User: What surface does this nanobody cover on its target, a DUF4830 domain-containing protein from Paenibacillaceae?

Target: MGCSKGPSDQNNVNHADYLKSFGWHLDGKISERTQGTQNFLDAQMAGIDLEPYKEIEITTYMLKEKQKTGKKIYASVYEYNGKIIGGNGKLEEWEPGVFSLKDKERLVSEGTITK

Starting nanobody: QVQLQESGGGLVQPGSSLRLSCAASGFTFSNYLMHWVRQAPGKGPEWVSLISGKNNITNYATSVKGRFSISRDNPSKTLYLQMNSLRPEDSAVYYCARLKDKGRGTAFFLLSGYYRGQGTQVTVSS

Predicted complex (target, then binder):
Amino acid sequence: MGCSKGPSDQNNVNHADYLKSFGWHLDGKISERTQGTQNFLDAQMAGIDLEPYKEIEITTYMLKEKQKTGKKIYASVYEYNGKIIGGNGKLEEWEPGVFSLKDKERLVSEGTITK
Amino acid sequence: QVQLQESGGGLVQPGSSLRLSCAASGFTFSNYLMHWVRQAPGKGPEWVSLISGKNNITNYATSVKGRFSISRDNPSKTLYLQMNSLRPEDSAVYYCARLKDKGRGTAFFLLSGYYRGQGTQVTVSS
Repeated sequence: MGCSKGPSDQNNVNHADYLKSFGWHLDGKISERTQGTQNFLDAQMAGIDLEPYKEIEITTYMLKEKQKTGKKIYASVYEYNGKIIGGNGKLEEWEPGVFSLKDKERLVSEGTITK
Repeated sequence: QVQLQESGGGLVQPGSSLRLSCAASGFTFSNYLMHWVRQAPGKGPEWVSLISGKNNITNYATSVKGRFSISRDNPSKTLYLQMNSLRPEDSAVYYCARLKDKGRGTAFFLLSGYYRGQGTQVTVSS
């Protein structure tokens, strides 16, 4: 039976499963932060309605998947009261580069990312 | 049926201003984040600006920040782009765009996921 885990360790396992459910594979955590939802455009661009929440917790990961160019792909997972409420992807060096986690197959078919 | 129609383009000299308009119909305009995208001949599409449907929160491509201003009028279902201090590199066909599937994210290199109009030509030349 596993070791005692802190909240951060348990969140990583839950986030890995969440991202994997869309076909994404996390490579490593980049940051954690509390984010005010007013003016958080990335969620709006990814189609995530955060209106019910004033603040959320965001954890950002580098993904194992890469752009066709070899550039990085990131994912952010949003939580409120310890529950995952959404997330987005982001392509390094794109403006704006934000995508819905549901979009992996479309990004592959359009030649933006490698499988 | 979602329809978007851009207008207001033209041939102007460097340093000039233009105001583009986009008439929207067939959807609840105020529910959608709206974009301007441009495409020069022989180049891929380039994202220009966005504005949220709620709170009028805006963002701009680095290449146009400080010169262009996006706005919307939700009662008239109209999106605008005010373009000041125009440069030859701003020459392109300009499209307004809406995401086809509410709740899906976007990467603007992926225009197949957007509704857009026929575009309006902006040409900046001496």

Expert: It covers the target's helical patch around Leu41 and Met45, the loop from Trp94 to Asp103, and the helix bearing Arg106 and Glu110. Numbering is sequential along each chain, not by an antibody scheme. All structures and binding outcomes here are computed predictions, with no experimental measurement behind them.

User: What do the binder mutations p.Lys54Asn and p.Thr106Leu do?

Expert: In CDR2, Lys54 has no steady contact; in CDR3, Thr106 rests against target Met45 and pairs backbones with target Val98. The candidate is computed to be strongly unfavorable. No reliable pose emerges, so the cause is unclear.

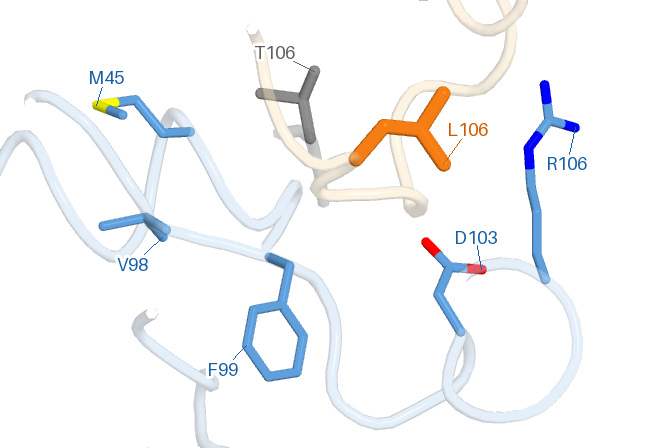
p.Thr106Leu, with the old side chain gray, the new one orange, and target residues including Met45 and Val98 blue. Each close-up shows one of several predicted models, with close polar atoms joined by dashes; the discussion ignores those that don't recur across predictions.

User: What about p.Leu33Ser with p.Gly105Tyr?

Expert: CDR1's Leu33 lies against target Gln44 and Met45, while CDR3's Gly105 skims target Ala46, Val98 and their neighbors. This pair is computed to be highly unfavorable, with no dependable pose. Lost packing or crowding by tyrosine could be responsible.

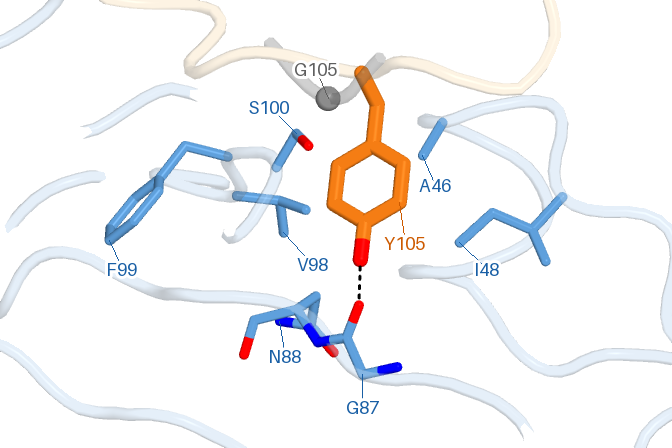
p.Gly105Tyr among target Ala46, Val98, Phe99 and Ser100.

User: And p.Leu33His alone?

Expert: Replacing that same leucine beside target Gln44 and Met45 is computed to be very unfavorable. The binder cannot be placed confidently; a polar ring probably suits the methionine less than leucine does.

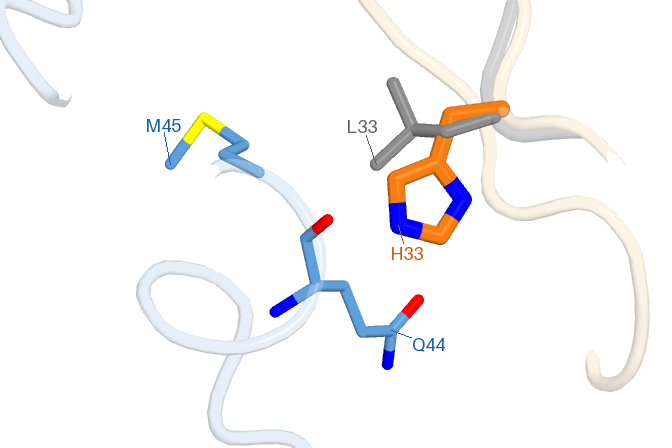
p.Leu33His laid onto the earlier pose, beside target Gln44 and Met45.

User: How do p.Arg104Lys and p.Ser112Thr fare?

Expert: In CDR3, Arg104 forms a salt bridge with target Asp103 near the like-charged target Arg106, and Ser112 grazes target Glu110. Together the mutations are computed to be strongly unfavorable, leaving the pose uncertain. Lysine may not reproduce arginine's bonding geometry, though neither change is isolated.

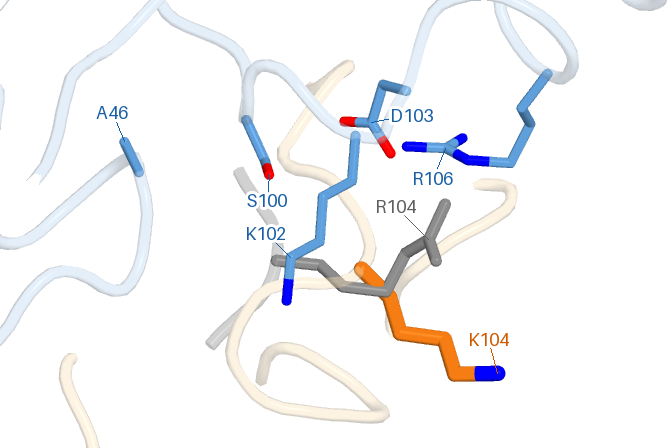
p.Arg104Lys near target Lys102, Asp103 and Arg106.

User: What about p.Ser52Leu and p.Gly103Asp?

Expert: CDR2's Ser52 brushes target Gln44; CDR3's Gly103 skims target Ala46, Gly47, Ser100 and Lys102. The combination is computed to be favorable and replaces the start as the current lead. Leu52 nestles against target Leu41 and Gln44, while binder Asp103 grazes target Ser100 and Lys102. Binder Ala107 gains contact with target Gly97, and binder Leu33 loses target Gln44. Added packing or attraction to the lysine might help.

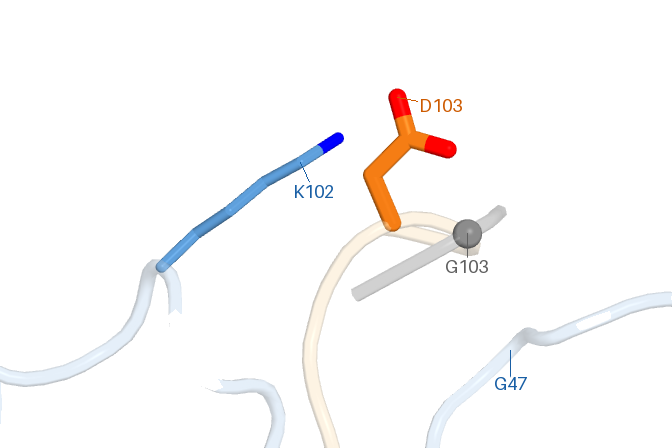
p.Gly103Asp beside target Gly47 and Lys102.

User: And p.Leu52Phe?

Expert: Leu52 sits against target Leu41 and Gln44. Phenylalanine there is computed to be unfavorable. It keeps both partners, so the contacts do not explain the decline.

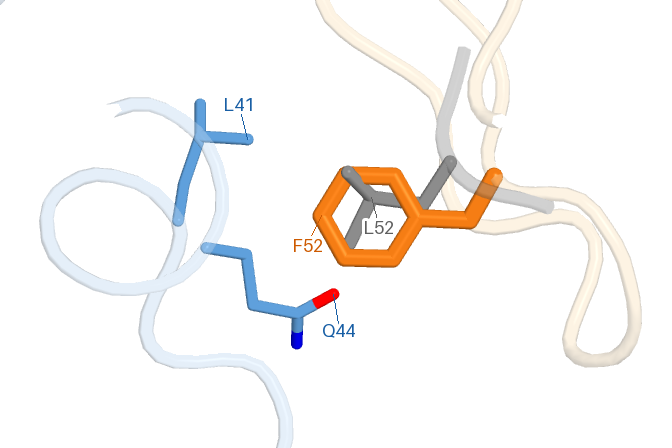
p.Leu52Phe with target Leu41 and Gln44.

User: What does p.Ile57Leu do?

Expert: In the current lead, CDR2's Ile57 leans on target Asn39. The mutation is computed to be favorable and is carried forward. Leu57 also reaches target Leu41, suggesting that branching farther from the backbone fits this hydrophobic patch better.

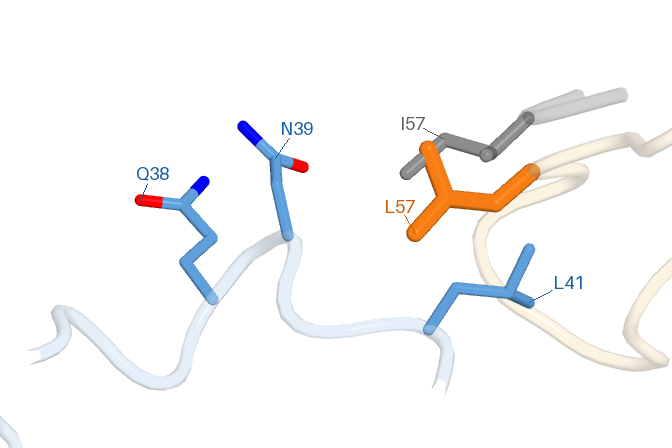
p.Ile57Leu near target Gln38, Asn39 and Leu41.

User: How about p.Thr106Ser?

Expert: Thr106 pairs backbones with target Met45 and Val98, contacts target Met45 and Pro96, and hydrogen-bonds its hydroxyl to that valine's backbone. Serine is computed to be unfavorable. It only grazes target Met45 and Val98, and binder Gly105 loses a backbone bond to target Asp103. Threonine's methyl group probably helps seat the loop.

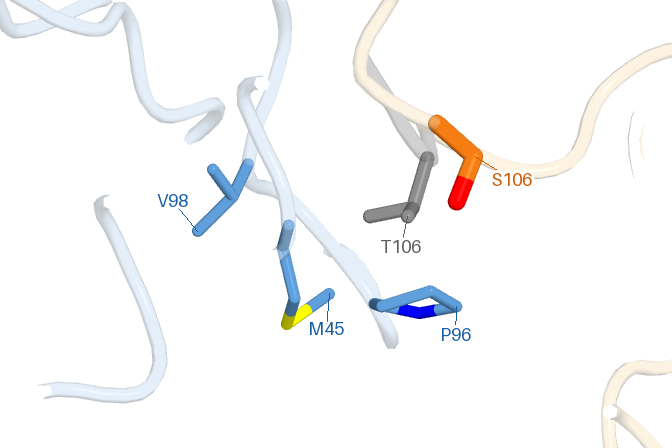
p.Thr106Ser among target Met45, Pro96 and Val98.

User: And p.Ala107Val?

Expert: CDR3's Ala107 lies against target Gly97 and Phe99, its backbone bonding to target Val98 and Arg106. This candidate is computed to be unfavorable. Valine adds contacts with target Leu91 and Trp94 but loses the arginine bond, so extra bulk may displace the backbone.

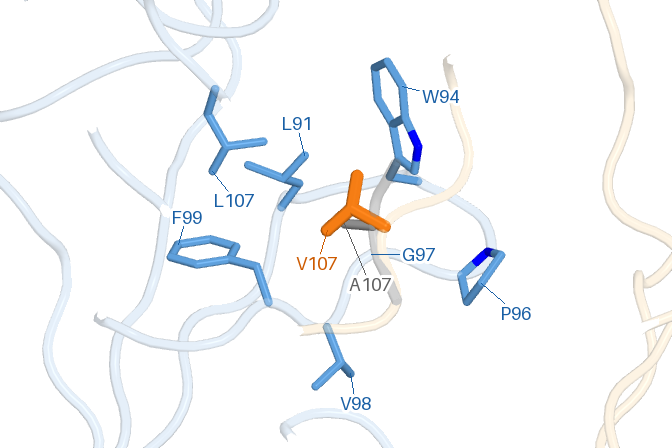
p.Ala107Val near target Leu91, Trp94, Gly97 and Phe99.

User: What happens with p.Leu52Ser and p.Phe109Asn?

Expert: Leu52 contacts target Leu41 and Gln44, and CDR3's Phe109 rests on target Trp94. The pair is computed to be favorable, giving a new current lead. The restored Ser52 only brushes those two CDR2 partners, while Asn109 grazes target Glu110, which binder Leu110 stops packing against. These sparser contacts do not explain the gain, and neither mutation can be credited alone.

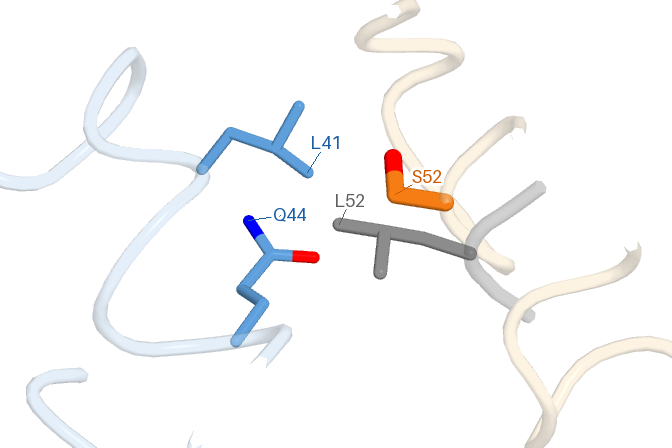
p.Leu52Ser beside target Leu41 and Gln44.

User: What about p.Leu50Val with p.Tyr114Asn?

Expert: CDR2's Leu50 presses against target Leu41 and Met45; CDR3's Tyr114 skims target Pro96. The result is computed to be unfavorable. Val50 keeps both partners, but Asn114 has no steady contact. Binder Leu57 shifts from target Asn39 to Thr37, and binder Thr106 loses its backbone bond to target Met45. The shorter valine may alter the seating, although the tyrosine's loss could contribute.

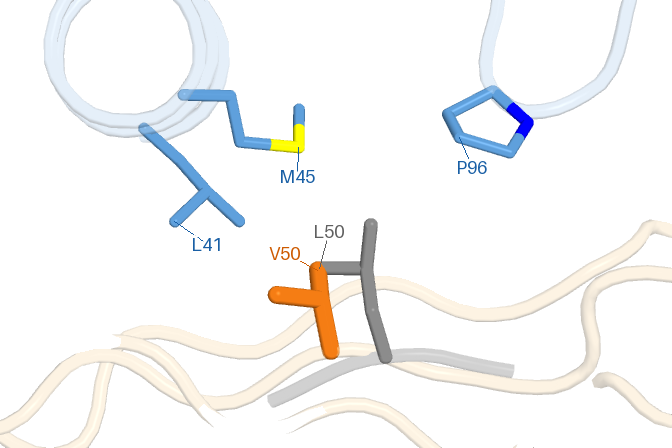
p.Leu50Val with target Leu41, Met45 and Pro96.

User: And p.Ala107His?

Expert: Ala107 now touches target Gly97 and still bonds to target Val98 and Arg106. Histidine is computed to be unfavorable. It bonds to and lies against target Arg106, but the valine pairing disappears. That arginine also loses binder Phe108 and sits near positively charged binder Arg104. Again, a larger side chain seems to disturb the backbone.

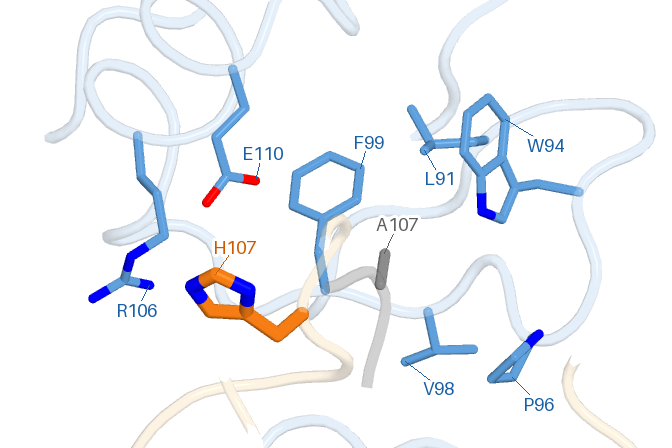
p.Ala107His near target Trp94, Val98 and Arg106.

User: How do p.Asn55Phe and p.Asn109Gly fare?

Expert: CDR2's Asn55 hydrogen-bonds to target Gln44 and the backbone of target Gln38; Asn109 brushes target Glu110. Changing both is computed to be unfavorable. Phe55 rests on target Gln38 without either bond, and Gly109 has no steady partner. Binder Lys54 gains a salt bridge to target Glu51, while binder Arg104 nears target Arg106. The lost hydrogen bonds are one plausible cause.

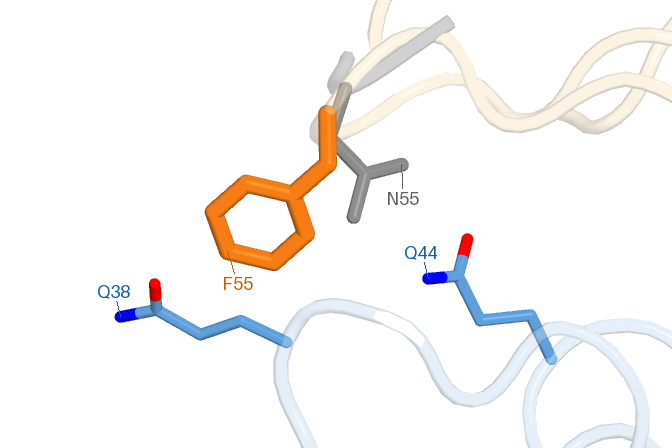
p.Asn55Phe beside target Gln38 and Gln44.

User: What about p.Ser52Val and p.Thr106Asn?

Expert: Ser52 grazes target Leu41 and Gln44, while Thr106 bridges target Met45, Pro96 and Val98. This combination is computed to be unfavorable. Val52 meets target Gln44, and binder Asn59 reaches target Leu41. Asn106 keeps all three partners, but its side chain replaces the backbone link to the methionine, and the hydroxyl bond is gone. That rearrangement may outweigh the added packing.

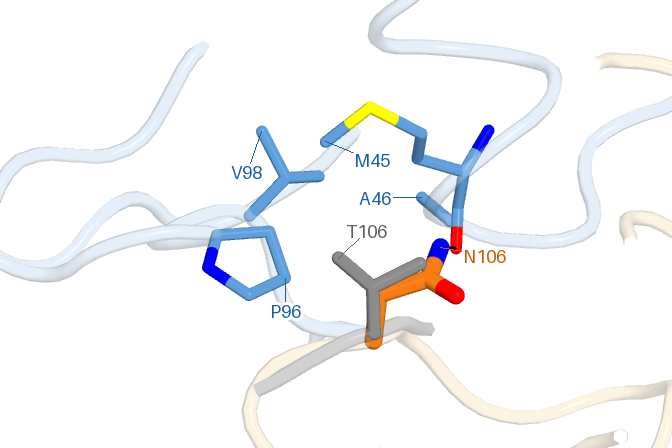
p.Thr106Asn among target Met45, Pro96 and Val98.

User: And p.Thr106Trp with p.Asn109Arg?

Expert: Thr106 makes that same bridge, and Asn109 skims target Glu110. The candidate is computed to be strongly unfavorable. Trp106 keeps target Pro96 and the backbone pairing with target Val98 but loses target Met45, while Arg109 lies against target Arg106. Both the broken bridge and charge repulsion could hurt.

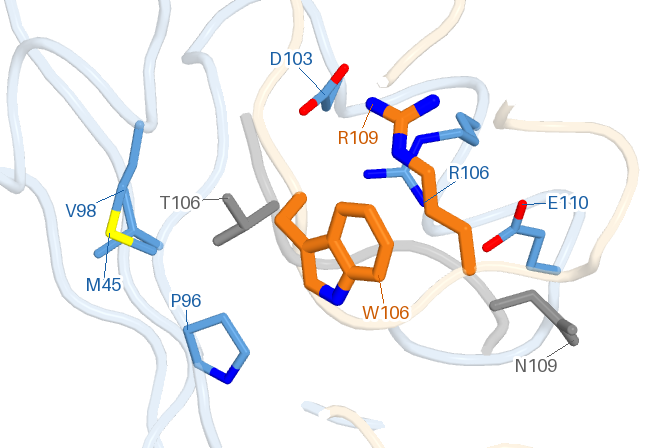
p.Thr106Trp and p.Asn109Arg with target Met45, Pro96, Val98 and Arg106.

User: What do p.Leu50Ile and p.Asn55Gln do?

Expert: Leu50 contacts target Leu41 and Met45; Asn55 bonds to target Gln38 and Gln44. Their replacement is computed to be unfavorable. Ile50 keeps its partners, while Gln55 trades target Gln38 for Glu51. Binder Leu57 moves from target Asn39 to Phe40, binder Thr106 loses its bond to target Met45, and binder Arg104 approaches target Arg106. Either new shape might shift the interface.

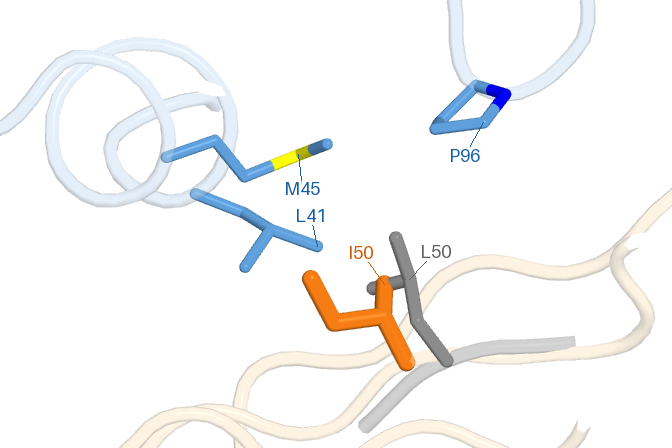
p.Leu50Ile near target Leu41, Met45 and Pro96.

User: And p.Asn55Leu alone?

Expert: Swapping the amide that bonds to target Gln38 and Gln44 for leucine is computed to be highly unfavorable. Leu55 leans on target Glu51 instead, and binder Leu57 loses target Asn39. Since leucine is similar in size, the missing hydrogen bonds are the likely reason.

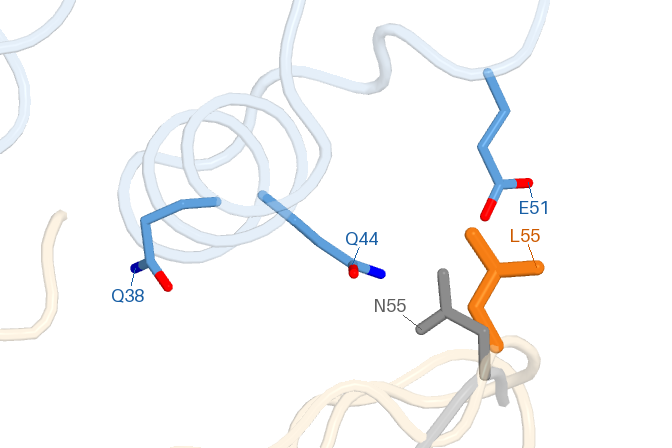
p.Asn55Leu with target Gln38, Gln44 and Glu51.

User: Which design is best overall, and what does this target want?

Expert: The design carrying p.Ile57Leu, p.Gly103Asp and p.Phe109Asn is computed to be far more favorable than the start, with a confidently predicted interface.

Its sequence: QVQLQESGGGLVQPGSSLRLSCAASGFTFSNYLMHWVRQAPGKGPEWVSLISGKNNLTNYATSVKGRFSISRDNPSKTLYLQMNSLRPEDSAVYYCARLKDKDRGTAFNLLSGYYRGQGTQVTVSS

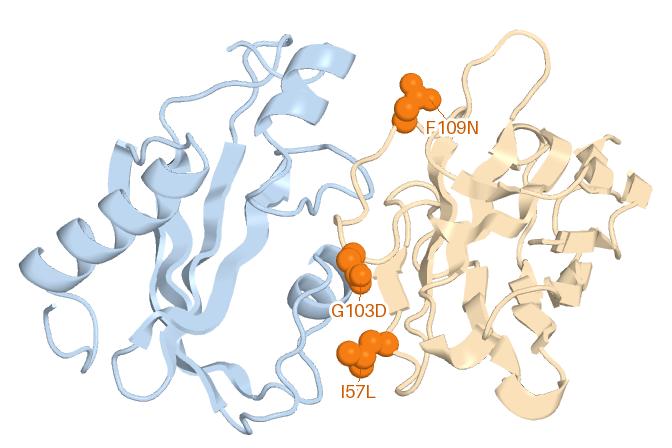
The final complex, with the target pale blue, the binder pale orange, and side chains differing from the start as orange spheres.

The predictions favor aliphatic side chains over target Leu41 and Met45, supplied by binder Leu33, Leu50 and Leu57, with the short amide of binder Asn55 bonding alongside. Framework Trp47 and Thr62 meet target Glu95, though neither is varied.

In CDR3, they favor compact residues that let the backbone pair with target Val98: Thr106, offering both a methyl and a hydroxyl, and the small Ala107. Binder Arg104 supplies a salt bridge to target Asp103, and binder Phe108 rests on target Arg106. Support for binder Leu50, Asp103, Arg104 and Asn109 comes only from paired mutations.

They disfavor histidine at binder position 33, phenylalanine at 52, hydrophobic residues at 55, replacing Thr106, enlarging Ala107, and possibly added positive charge near target Arg106. Extra packing appears to be a poor trade here when it costs hydrogen bonds.